Editing a nanobody against the flagellar regulator FlaF

The target is FlaF, a flagellar biosynthesis regulator from Hyphomicrobiales, shown here as a sequence that may be one domain of the protein: MYKLSYAEIMEGDLREARAREQIAIDHGIELMKRAEAEGGSSPQMSEALQYVQRLWVFFIENLTDPDNELAAPVKGDLISIGLWAIAEADRILADPSTGFAALIDVNKAIRDGLA

The binder is a nanobody, a single antibody domain of 118 residues, and it starts out as: QVQLVESGGGLVQPGGSLRLSCAASGFTFSGASMNWYRQVPGQGLEWVTSIFIFGFTAYADSVKGRFTVSRDNPKSTVSLQMNSLKPEDTGVYYCMALTSIYEIQDHWGQGTQVTVSS

Structure prediction before any mutation:
Amino acid sequence: MYKLSYAEIMEGDLREARAREQIAIDHGIELMKRAEAEGGSSPQMSEALQYVQRLWVFFIENLTDPDNELAAPVKGDLISIGLWAIAEADRILADPSTGFAALIDVNKAIRDGLA
Amino acid sequence: QVQLVESGGGLVQPGGSLRLSCAASGFTFSGASMNWYRQVPGQGLEWVTSIFIFGFTAYADSVKGRFTVSRDNPKSTVSLQMNSLKPEDTGVYYCMALTSIYEIQDHWGQGTQVTVSS
């Protein structure tokens, strides 16, 4: 079981924070793809979904920090996306037939926008 | 009371186009993400696209480049333009609103049927 803590995500220089966010998102996508590909009904599914939920809780906390310099529409969209991702993960936990496609595609879109 | 009403479904030939609309009431529309899901025969509910509160969009890989979601906050509507339709796009299309104002709650419409006949 692999976990990224808040401290590990925020480790290092602030100028590198965007690169670390991309790495964290890519890890979540990888976990979800593994859970999707080979019968991800138990430990792999739970691991992927918990990681994604913790990641977006962390991002929302950063986005609501008054010192966060992102523009208000960008912050608003990212917070709204994060809330959606947390809700979608809950939906998959409650009904695994939902699948990971939505979470994977949305996280890919955010990862690409960070570049 | 929250209401979401989808419209614009119908029968279309492969390669054709349709435009779905979802009229919303009973909540602050500009504060909700708006989402399209579809029920495809023989499959579970499938996410199609989302449009977020300031206009960021995301699409399922199966519809990228063919479908475009848009929102009109003054009219409290979300639209889905569907081009280059394929038989596998056949299904019941649902509008879903996820509000962020009070607590995370999903609200669903009753759906509109899209049939792409070969």
């Amino acid at each position: 079981m692999y976990k990224l803590s808040y401290a590990e995500i925020m480790e290092g220089d602030l100028r590198e924070a965007r690169a670390r966010e991309q790495i964290a998102i890519d890890h979540g996508i990888e976990l979800m793809k593994r859970a999707e590909a080979e019968g991800g009904s138990s430990p792999q599914m739970s691991e992927a979904l918990q990681y994604v939920q913790r990641l977006w809780v962390f991002f929302i906390e950063n986005l609501t920090d008054p010192d966060n310099e992102l523009a208000a529409p960008v912050k608003g969209d990212l917070i709204s996306i994060g809330l959606w991702a947390i809700a979608e993960a809950d939906r998959i936990l409650a009904d695994p037939s939902t699948g990971f496609a939505a979470l994977i595609d949305v996280n890919k879109a955010i990862r690409d926008g960070l570049a | 009371q929250v209401q979401l009403v989808e419209s614009g479904g119908g029968l279309v030939q492969p390669g054709g186009s349709l435009r779905l609309s979802c009229a919303a009431s009973g909540f602050t529309f500009s504060g909700a993400s708006m989402n399209w899901y579809r029920q495809v025969p023989g499959q579970g509910l499938e996410w199609v696209t989302s449009i977020f509160i300031f206009g960021f969009t995301a699409y399922a890989d199966s519809v990228k480049g063919r479908f475009t979601v848009s929102r009109d906050n003054p009219k409290s509507t979300v639209s889905l333009q569907m081009n280059s339709l394929k038989p596998e796009d056949t299904g019941v299309y649902y509008c879903m609103a996820l509000t962020s104002i009070y607590e995370i709650q999903d609200h669903w419409g009753q759906g509109t049927q899209v049939t792409v006949s070969s």

Residues are numbered straight along each chain, not by an antibody scheme. Every structure and every binding outcome below is computed; nothing here has been measured.

The site on FlaF is built from helices. Its greasy part includes the target's Ile81, Leu83, Trp84, Ala87, Ala102, Val106, Ala109 and Ile110. Small residues, Gly76 and Ser80, sit near one edge, and acidic ones, Asp77, Glu88 and Asp105, are scattered through it.

In the starting model, the binder's CDR2 does much of the work. Phe52 lies against the target's Ser80, Ile81 and Trp84, while Ile53 rests on Gly76 and Ser80. The backbones of Ile53, Phe54 and Phe56 all hydrogen-bond to Asp77. From the framework, Trp47 covers Trp84, Ala102, Asp105 and Val106, and Tyr37 hydrogen-bonds to Glu88 and Arg91. Asn35 in CDR1 hydrogen-bonds to Trp84. In CDR3, Leu98 meets Leu83, Trp84 and Ala87, and Ile104 meets Leu83. Each mutant below is compared with the working design, meaning the best version so far.

Were the binder to take on Ser33Gln, Phe52Met and Ile53Lys together, the predicted result would be a large loss of binding, so the working design stays as it is. Ser33, in CDR1, only grazes the target's Ser80 and Trp84, but Phe52 and Ile53 are both central to CDR2's contact. The model finds no reliable placement for the mutant, so its new contacts can't be read. One likely problem is Lys53, which puts a long charged chain where a greasy one met Gly76 and Ser80, though the three edits can't be separated.

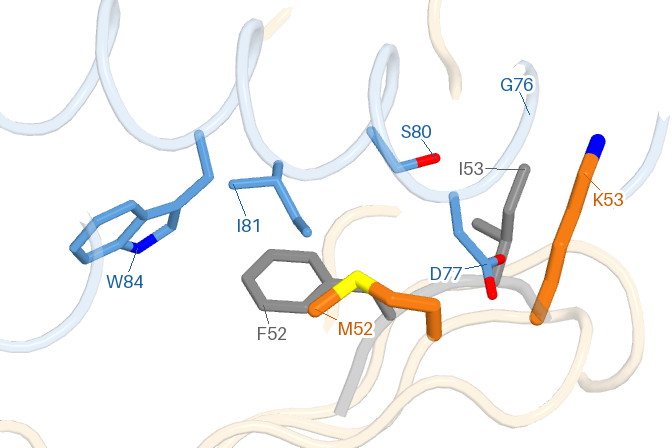
Phe52Met and Ile53Lys in close-up, with the old side chains gray, the new ones orange and the target's Gly76, Asp77, Ser80, Ile81 and Trp84 in blue. Here and below, any dashes link polar atoms that lie close in one sampled model; the text counts only contacts that most of the models share.

Affinity after Ala58Leu is predicted to stand far above that of the working design, and the edit is carried forward. Residue 58 is at the end of CDR2, where alanine makes only slight contact with the target's Val106. Leucine rests firmly against it. Phe52 also picks up contact with Asp77, while Phe56 loses Ile110. Since this edit is alone, the gain belongs to it, probably because a larger greasy side chain suits a greasy neighbor.

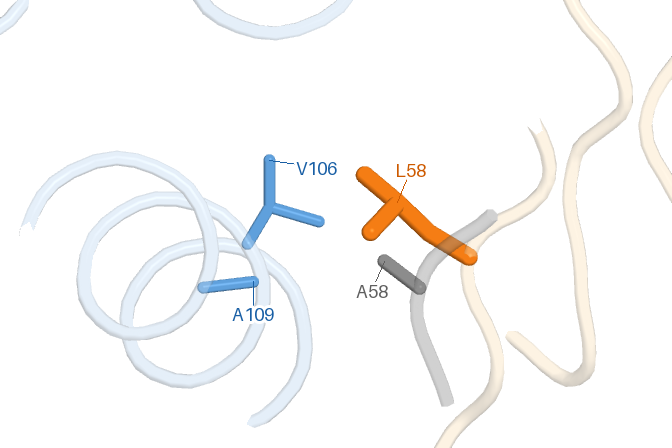
Ala58Leu in close-up, with the target's Val106 and Ala109.

Judged against the working design, the mutant with Phe52Tyr, Gly55Val and Phe56Val has a much looser predicted hold on the target, and it is set aside. All three edits are in CDR2. Phe52 touches Asp77, Ser80, Ile81 and Trp84; Gly55 lies lightly by Asp77; Phe56 meets Asp77 and Ile81 and hydrogen-bonds to Asp77 through its backbone. No trustworthy pose emerges for the mutant. Valine at 56 offers less surface than phenylalanine, which may contribute, but the blame can't be divided among the three.

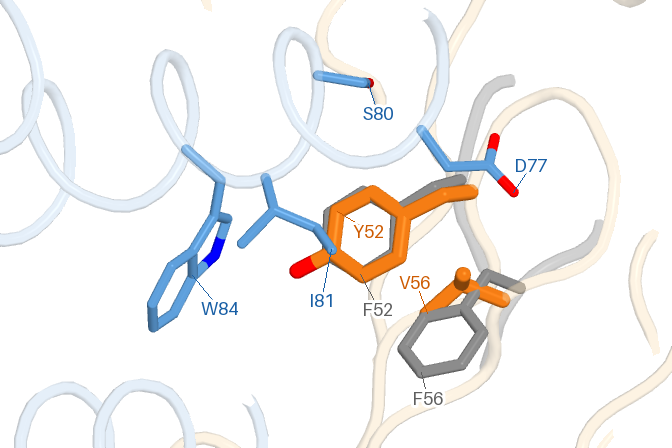
Phe52Tyr and Phe56Val in close-up, with the target's Asp77, Ser80, Ile81 and Trp84.

Were the binder to take on Ile53Arg, the expected result would be a large loss of binding, and the edit is dropped. In the working design, Ile53 lies against the target's Ser80 and its backbone hydrogen-bonds to Asp77. With arginine the model can't settle on a placement. This edit stands alone, so the loss is its own. Arginine's positive charge could in principle suit Asp77, but its length and polarity seem a poor exchange for isoleucine's compact, greasy shape.

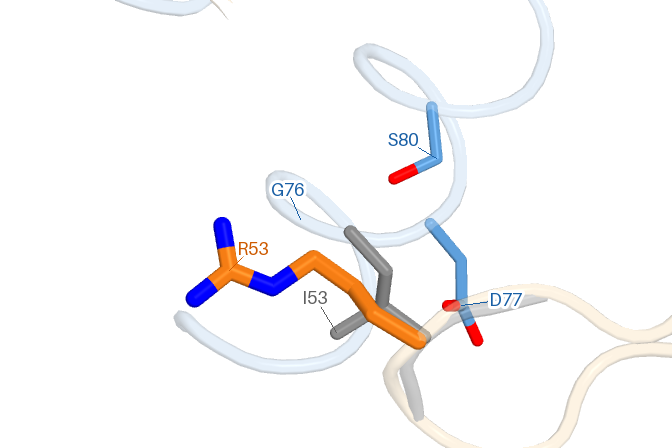
Ile53Arg in close-up, with the target's Gly76, Asp77 and Ser80.

Affinity after Ser33Ala, Phe54Gly and Phe56Lys is predicted to stand above that of the working design, and all three edits are carried forward. Residue 33 touches the target's Ser80 only lightly before and after. Gly54 gives up the phenylalanine's contact with Pro73 and Gly76 but keeps the backbone hydrogen bond to Asp77. Lys56 also keeps its backbone bond to Asp77 and still lies against that residue, though no longer against Ile81. Gly55 gains a backbone bond to Asp77, and Ile53's moves from Asp77 to Ser80. There are costs: Asn35 loses its hydrogen bond to Trp84, and Leu98 its contact with Leu83. A positive lysine beside a negative aspartate is a plausible source of help, but the three edits share the credit.

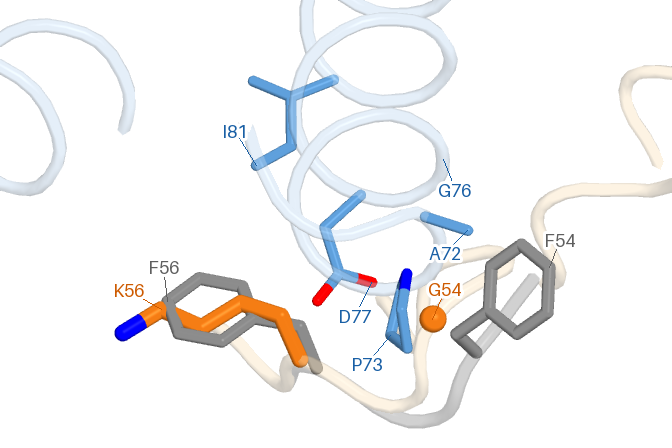
Phe54Gly and Phe56Lys in close-up, with the target's Ala72, Pro73, Gly76, Asp77 and Ile81.

Judged against the working design, the mutant with Ala33Arg, Asn35Tyr and Leu98Phe is predicted to hold the target much more loosely, and it goes no further. The first two edits are in CDR1, where Ala33 grazes the target's Ser80 and Asn35 grazes Trp84. The third is in CDR3, where Leu98 rests on Trp84. Again there is no dependable pose to read. All three new side chains are larger than the old ones, so crowding is a reasonable suspicion, but which of them matters is unknown.

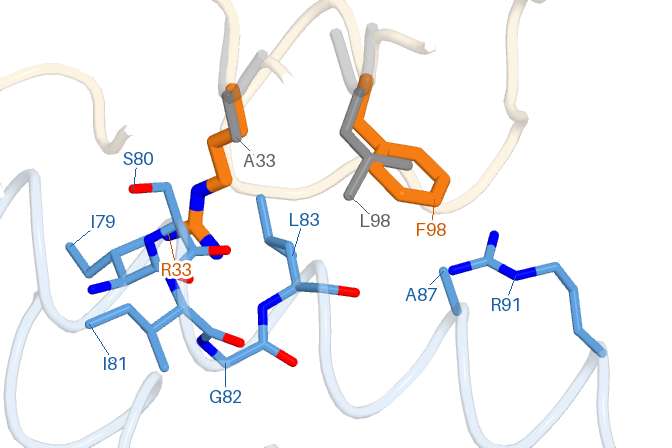
Leu98Phe and Ala33Arg in close-up, the mutant laid onto the earlier design's pose, with the target's Ile79, Ser80, Ile81, Gly82, Leu83, Ala87 and Arg91.

Were the binder to take on Phe52Trp, Ser100Ala and Ile101Val, the modelled result would be a large loss of binding, leaving the working design unchanged. Trp52 touches the same target residues as Phe52 did: Asp77, Ser80, Ile81 and Trp84. In CDR3, Ala100 now rests on Leu83, while Val101 loses the contact Ile101 had there. Leu58 gains Ala109 and Leu98 gains Leu83. On paper the interface is at least as full as before, so the contacts don't explain the loss.

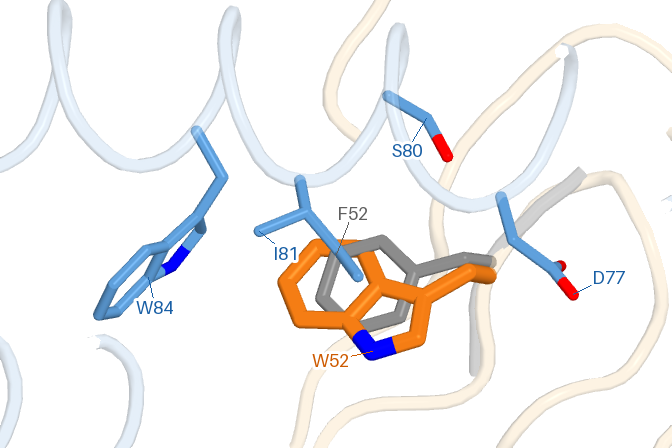
Phe52Trp in close-up, with the target's Asp77, Ser80, Ile81 and Trp84.

Affinity after Leu98Ala is predicted to stand far below that of the working design, and the edit is rejected. Leu98, in CDR3, rests against the target's Trp84. Alanine doesn't keep that contact: the binder takes up a different pose, in which Ala98 lies lightly by the target's Arg54. As a single edit, this one can be read directly. Alanine is probably too small to replace the greasy surface leucine offers to Trp84.

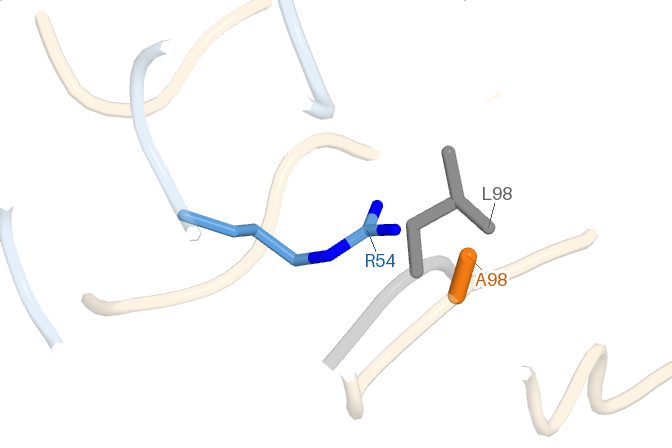
Leu98Ala in close-up, the old binder laid onto the new pose, with the target's Arg54.

Judged against the working design, the mutant with Leu58Tyr and Ile101Val is predicted to have a far looser hold on the target, and neither edit is kept. Leu58 rests on the target's Val106; Tyr58 reaches Ile81, Val106 and Ala109. In CDR3, Ile101's contact with Leu83 weakens to a light touch with valine. Tyrosine gains neighbors and the design still falls, so a count of contacts would mislead here, and the model gives no clear reason.

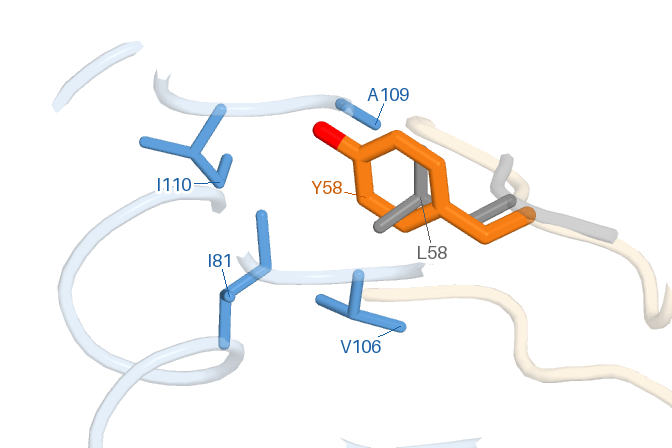
Leu58Tyr in close-up, with the target's Ile81, Val106, Ala109 and Ile110.

Were the binder to take on Ala33His, Gly55Arg and Leu98Arg, the predicted result would be a large loss of binding, so the working design stands. Ala33 only skims the target's Ser80, Gly55 hydrogen-bonds to Asp77 through its backbone, and Leu98 covers Trp84. The mutant's pose can't be trusted. Arg98 would set a charge in place of a greasy side chain at Trp84, a likely part of the trouble, though the other two edits may share in it.

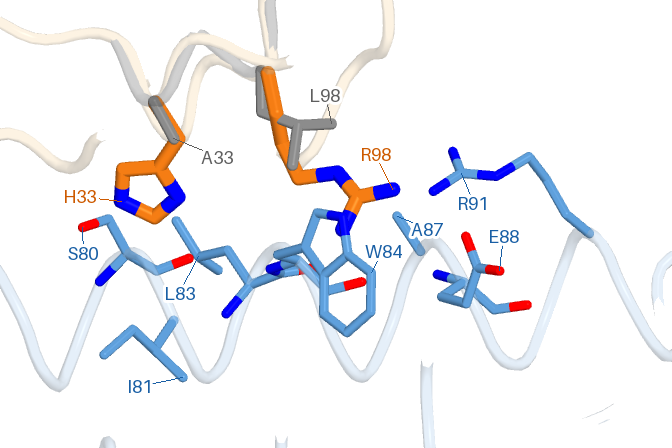
Leu98Arg and Ala33His in close-up, the mutant laid onto the earlier design's pose, with the target's Ser80, Ile81, Leu83, Trp84, Ala87, Glu88 and Arg91.

Affinity after Ser50Leu and Gly54Asn is predicted to stand far below that of the working design, and both edits are dropped. Ser50, at the start of CDR2, makes slight contact with the target's Trp84, and Gly54 gives a backbone hydrogen bond to Asp77. The model offers no firm placement for the pair. Both edits add bulk at positions held by small residues, which may disturb the loop, but the two can't be told apart.

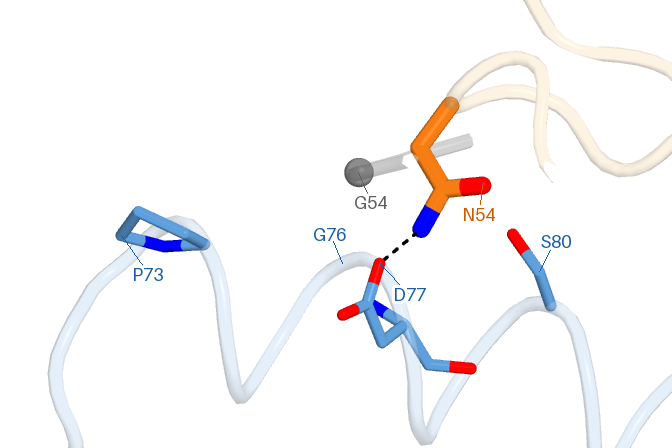
Gly54Asn in close-up, with the target's Pro73, Gly76, Asp77 and Ser80.

Judged against the working design, the Ile101Val mutant's predicted hold on the target is neither firmer nor looser, and the working design is kept. Ile101 touches the target's Leu83; Val101 has no lasting contact, but Leu98 picks up Leu83 instead, which may balance the loss. This single edit also sheds light on two earlier mutants. Valine at 101 costs little by itself, so the fall seen with Leu58Tyr points to the tyrosine or to the pairing, and the one seen with Phe52Trp and Ser100Ala points away from valine alone.

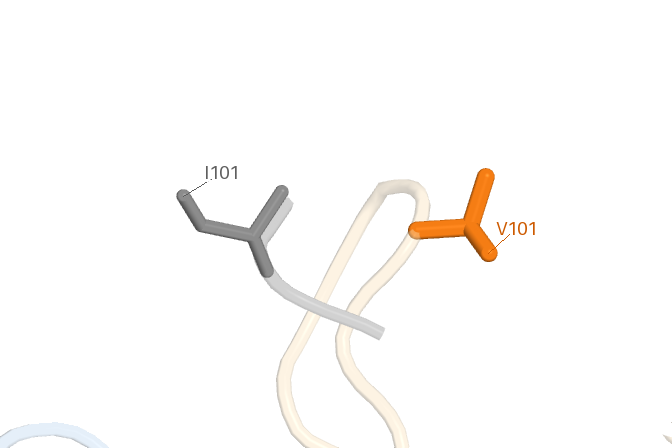
Ile101Val in close-up, the old binder laid onto the new pose, with no target residue close enough to be drawn.

Were the binder to take on Ser50Thr, Phe52Tyr and Leu98Ile, the expected result would be a large loss of binding, and none of the three is adopted. Ser50 lies lightly by the target's Trp84, Phe52 spans Asp77, Ser80, Ile81 and Trp84, and Leu98 also rests on Trp84. The prediction yields no pose worth interpreting. Tyrosine adds a polar hydroxyl to a largely greasy contact at 52, a possible cause, but the set doesn't isolate it.

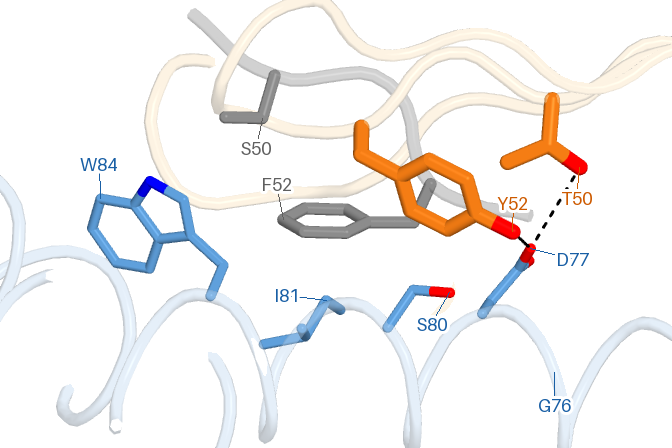
Phe52Tyr and Ser50Thr in close-up, with the target's Gly76, Asp77, Ser80, Ile81 and Trp84.

Affinity after Ile101Thr is predicted to stand about level with that of the working design, which remains in place. As with valine, the contact with the target's Leu83 disappears at 101 and Leu98 takes one up. Threonine is more polar than isoleucine, so this CDR3 position seems not to depend on a greasy side chain.

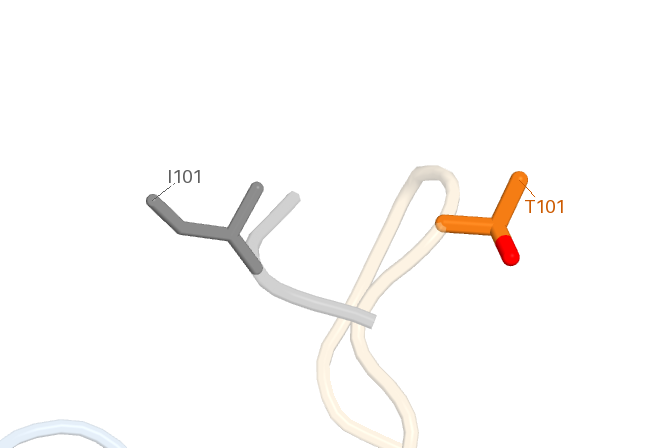
Ile101Thr in close-up, the old binder laid onto the new pose, with no target residue close enough to be drawn.

Judged against the working design, the mutant with Gly54Ile and Leu98Ile is predicted to be much looser on the target, and it is left behind. Gly54 contributes its backbone hydrogen bond to Asp77, and Leu98 its contact with Trp84. No pose can be relied on for the mutant. Isoleucine at 54 brings a bulky branched side chain to a glycine position, which could strain the loop, but the edit at 98 came with it.

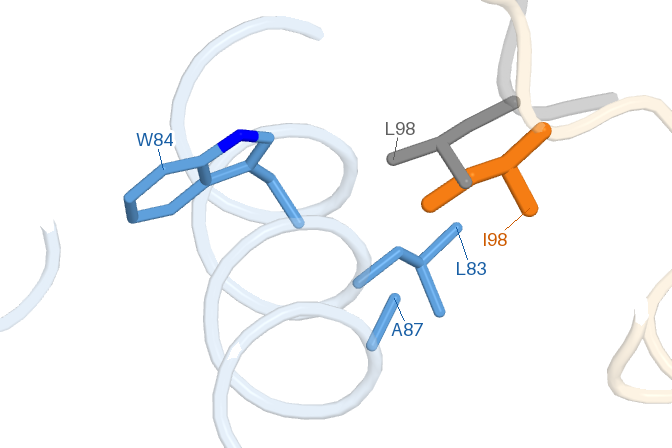
Leu98Ile in close-up, the mutant laid onto the earlier design's pose, with the target's Leu83, Trp84 and Ala87.

Were the binder to take on Ser50Gly and Asp106Thr, the predicted result would be an improvement in binding, and both edits are carried forward. Ser50 had only a slight touch on the target's Trp84, and Gly50 has no steady contact. In CDR3, Asp106 had none, while Thr106 lies lightly by Ala87. Elsewhere, Leu58 gains Ile81, and the binder's Asp61 gains closer contact with the target's Asp105, including a backbone hydrogen bond. Replacing a charge with a small neutral side chain near Ala87 may help, but the two edits aren't separated.

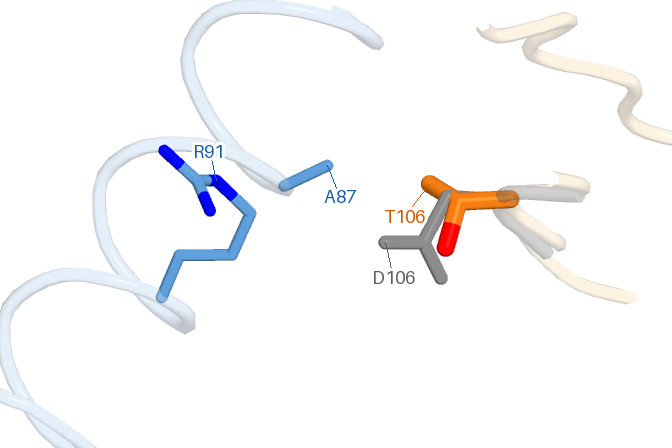
Asp106Thr in close-up, with the target's Ala87 and Arg91.

Affinity after Leu98Ile and Ile104Tyr is predicted to stand about level with that of the working design, so neither edit is taken up. Ile98 keeps leucine's contacts with the target's Leu83 and Trp84. Ile104 met Leu83 and Ile86; Tyr104 meets Ile86 and Ala87 and hydrogen-bonds to Asp90. Ile101 also gains Ile79. The swap at 104 looks like an even trade, greasy contact for a polar one. Isoleucine at 98 is evidently tolerable in this setting, which makes it a less likely sole culprit in the two earlier sets that included it.

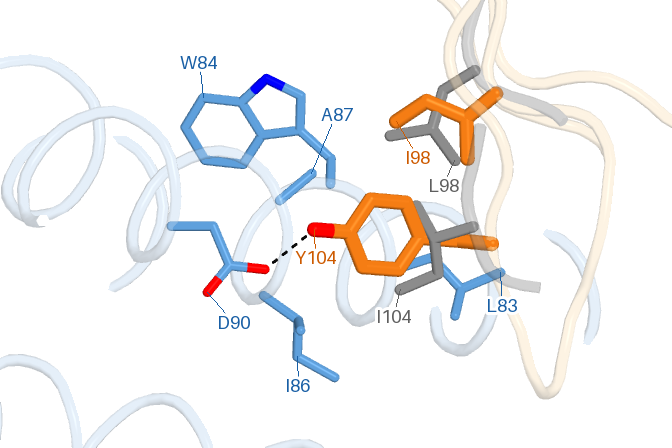
Ile104Tyr and Leu98Ile in close-up, with the target's Leu83, Trp84, Ile86, Ala87 and Asp90.

Judged against the working design, the Gly55Phe mutant's modelled hold on the target is neither firmer nor looser, and glycine stays. The backbone hydrogen bond from residue 55 to the target's Asp77 is there before and after. The large aromatic ring brings no new steady contact, which fits the flat result.

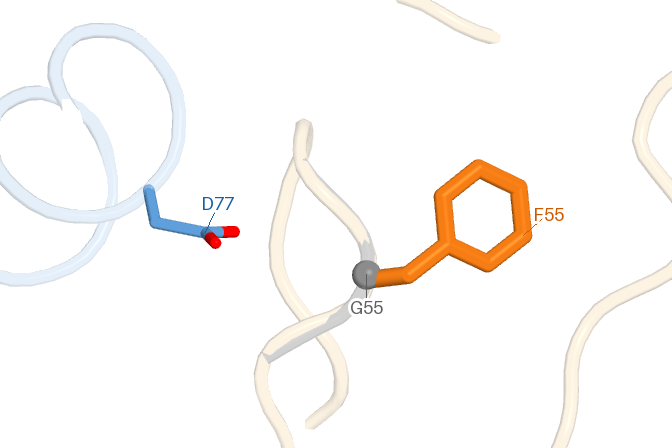
Gly55Phe in close-up, with the target's Asp77.

The overall best is therefore the design carrying Ser33Ala, Ser50Gly, Phe54Gly, Phe56Lys, Ala58Leu and Asp106Thr, predicted to bind far better than the start: QVQLVESGGGLVQPGGSLRLSCAASGFTFSGAAMNWYRQVPGQGLEWVTGIFIGGKTLYADSVKGRFTVSRDNPKSTVSLQMNSLKPEDTGVYYCMALTSIYEIQTHWGQGTQVTVSS

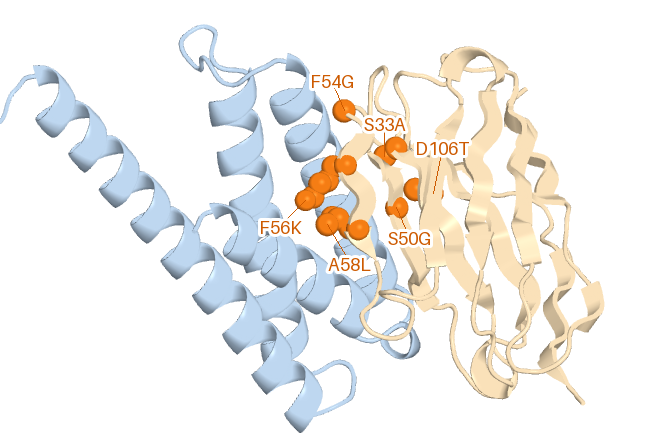
The whole final complex, with the target pale blue, the binder pale orange and the side chains that differ from the start shown as orange spheres.

What does this target want from a binder? The predictions favor a greasy core around FlaF's Trp84, framed by backbone hydrogen bonds to Asp77. Phe52 and Leu98 carry much of that core. At 52, every set containing methionine, tyrosine or tryptophan falls, though never as a single edit, so keeping phenylalanine is the cautious choice. At 98, alanine alone is costly and isoleucine is tolerated in one setting; phenylalanine and arginine appear only in sets that fail.

Position 58 gives the clearest lesson: leucine against Val106 is strongly favored over alanine, while tyrosine looks poor despite its extra contacts. Position 53 favors isoleucine beside Gly76 and Ser80. Arginine alone fails there, and lysine fails in company, so nearby Asp77 is no invitation to put a positive charge at 53. Lysine does sit well at 56, within a set that improves.

Small residues suit 33, 50 and 54, where larger replacements for them appear only in failing sets. Position 55 is more forgiving, since phenylalanine alone changes little. In CDR3, 101 accepts valine or threonine, 104 accepts tyrosine alongside Ile98, and threonine at 106 belongs to an improving pair. By these predictions, the things to avoid are a charge at 53, a cut-down side chain at 98, and the assumption that more contacts must bring a better predicted affinity.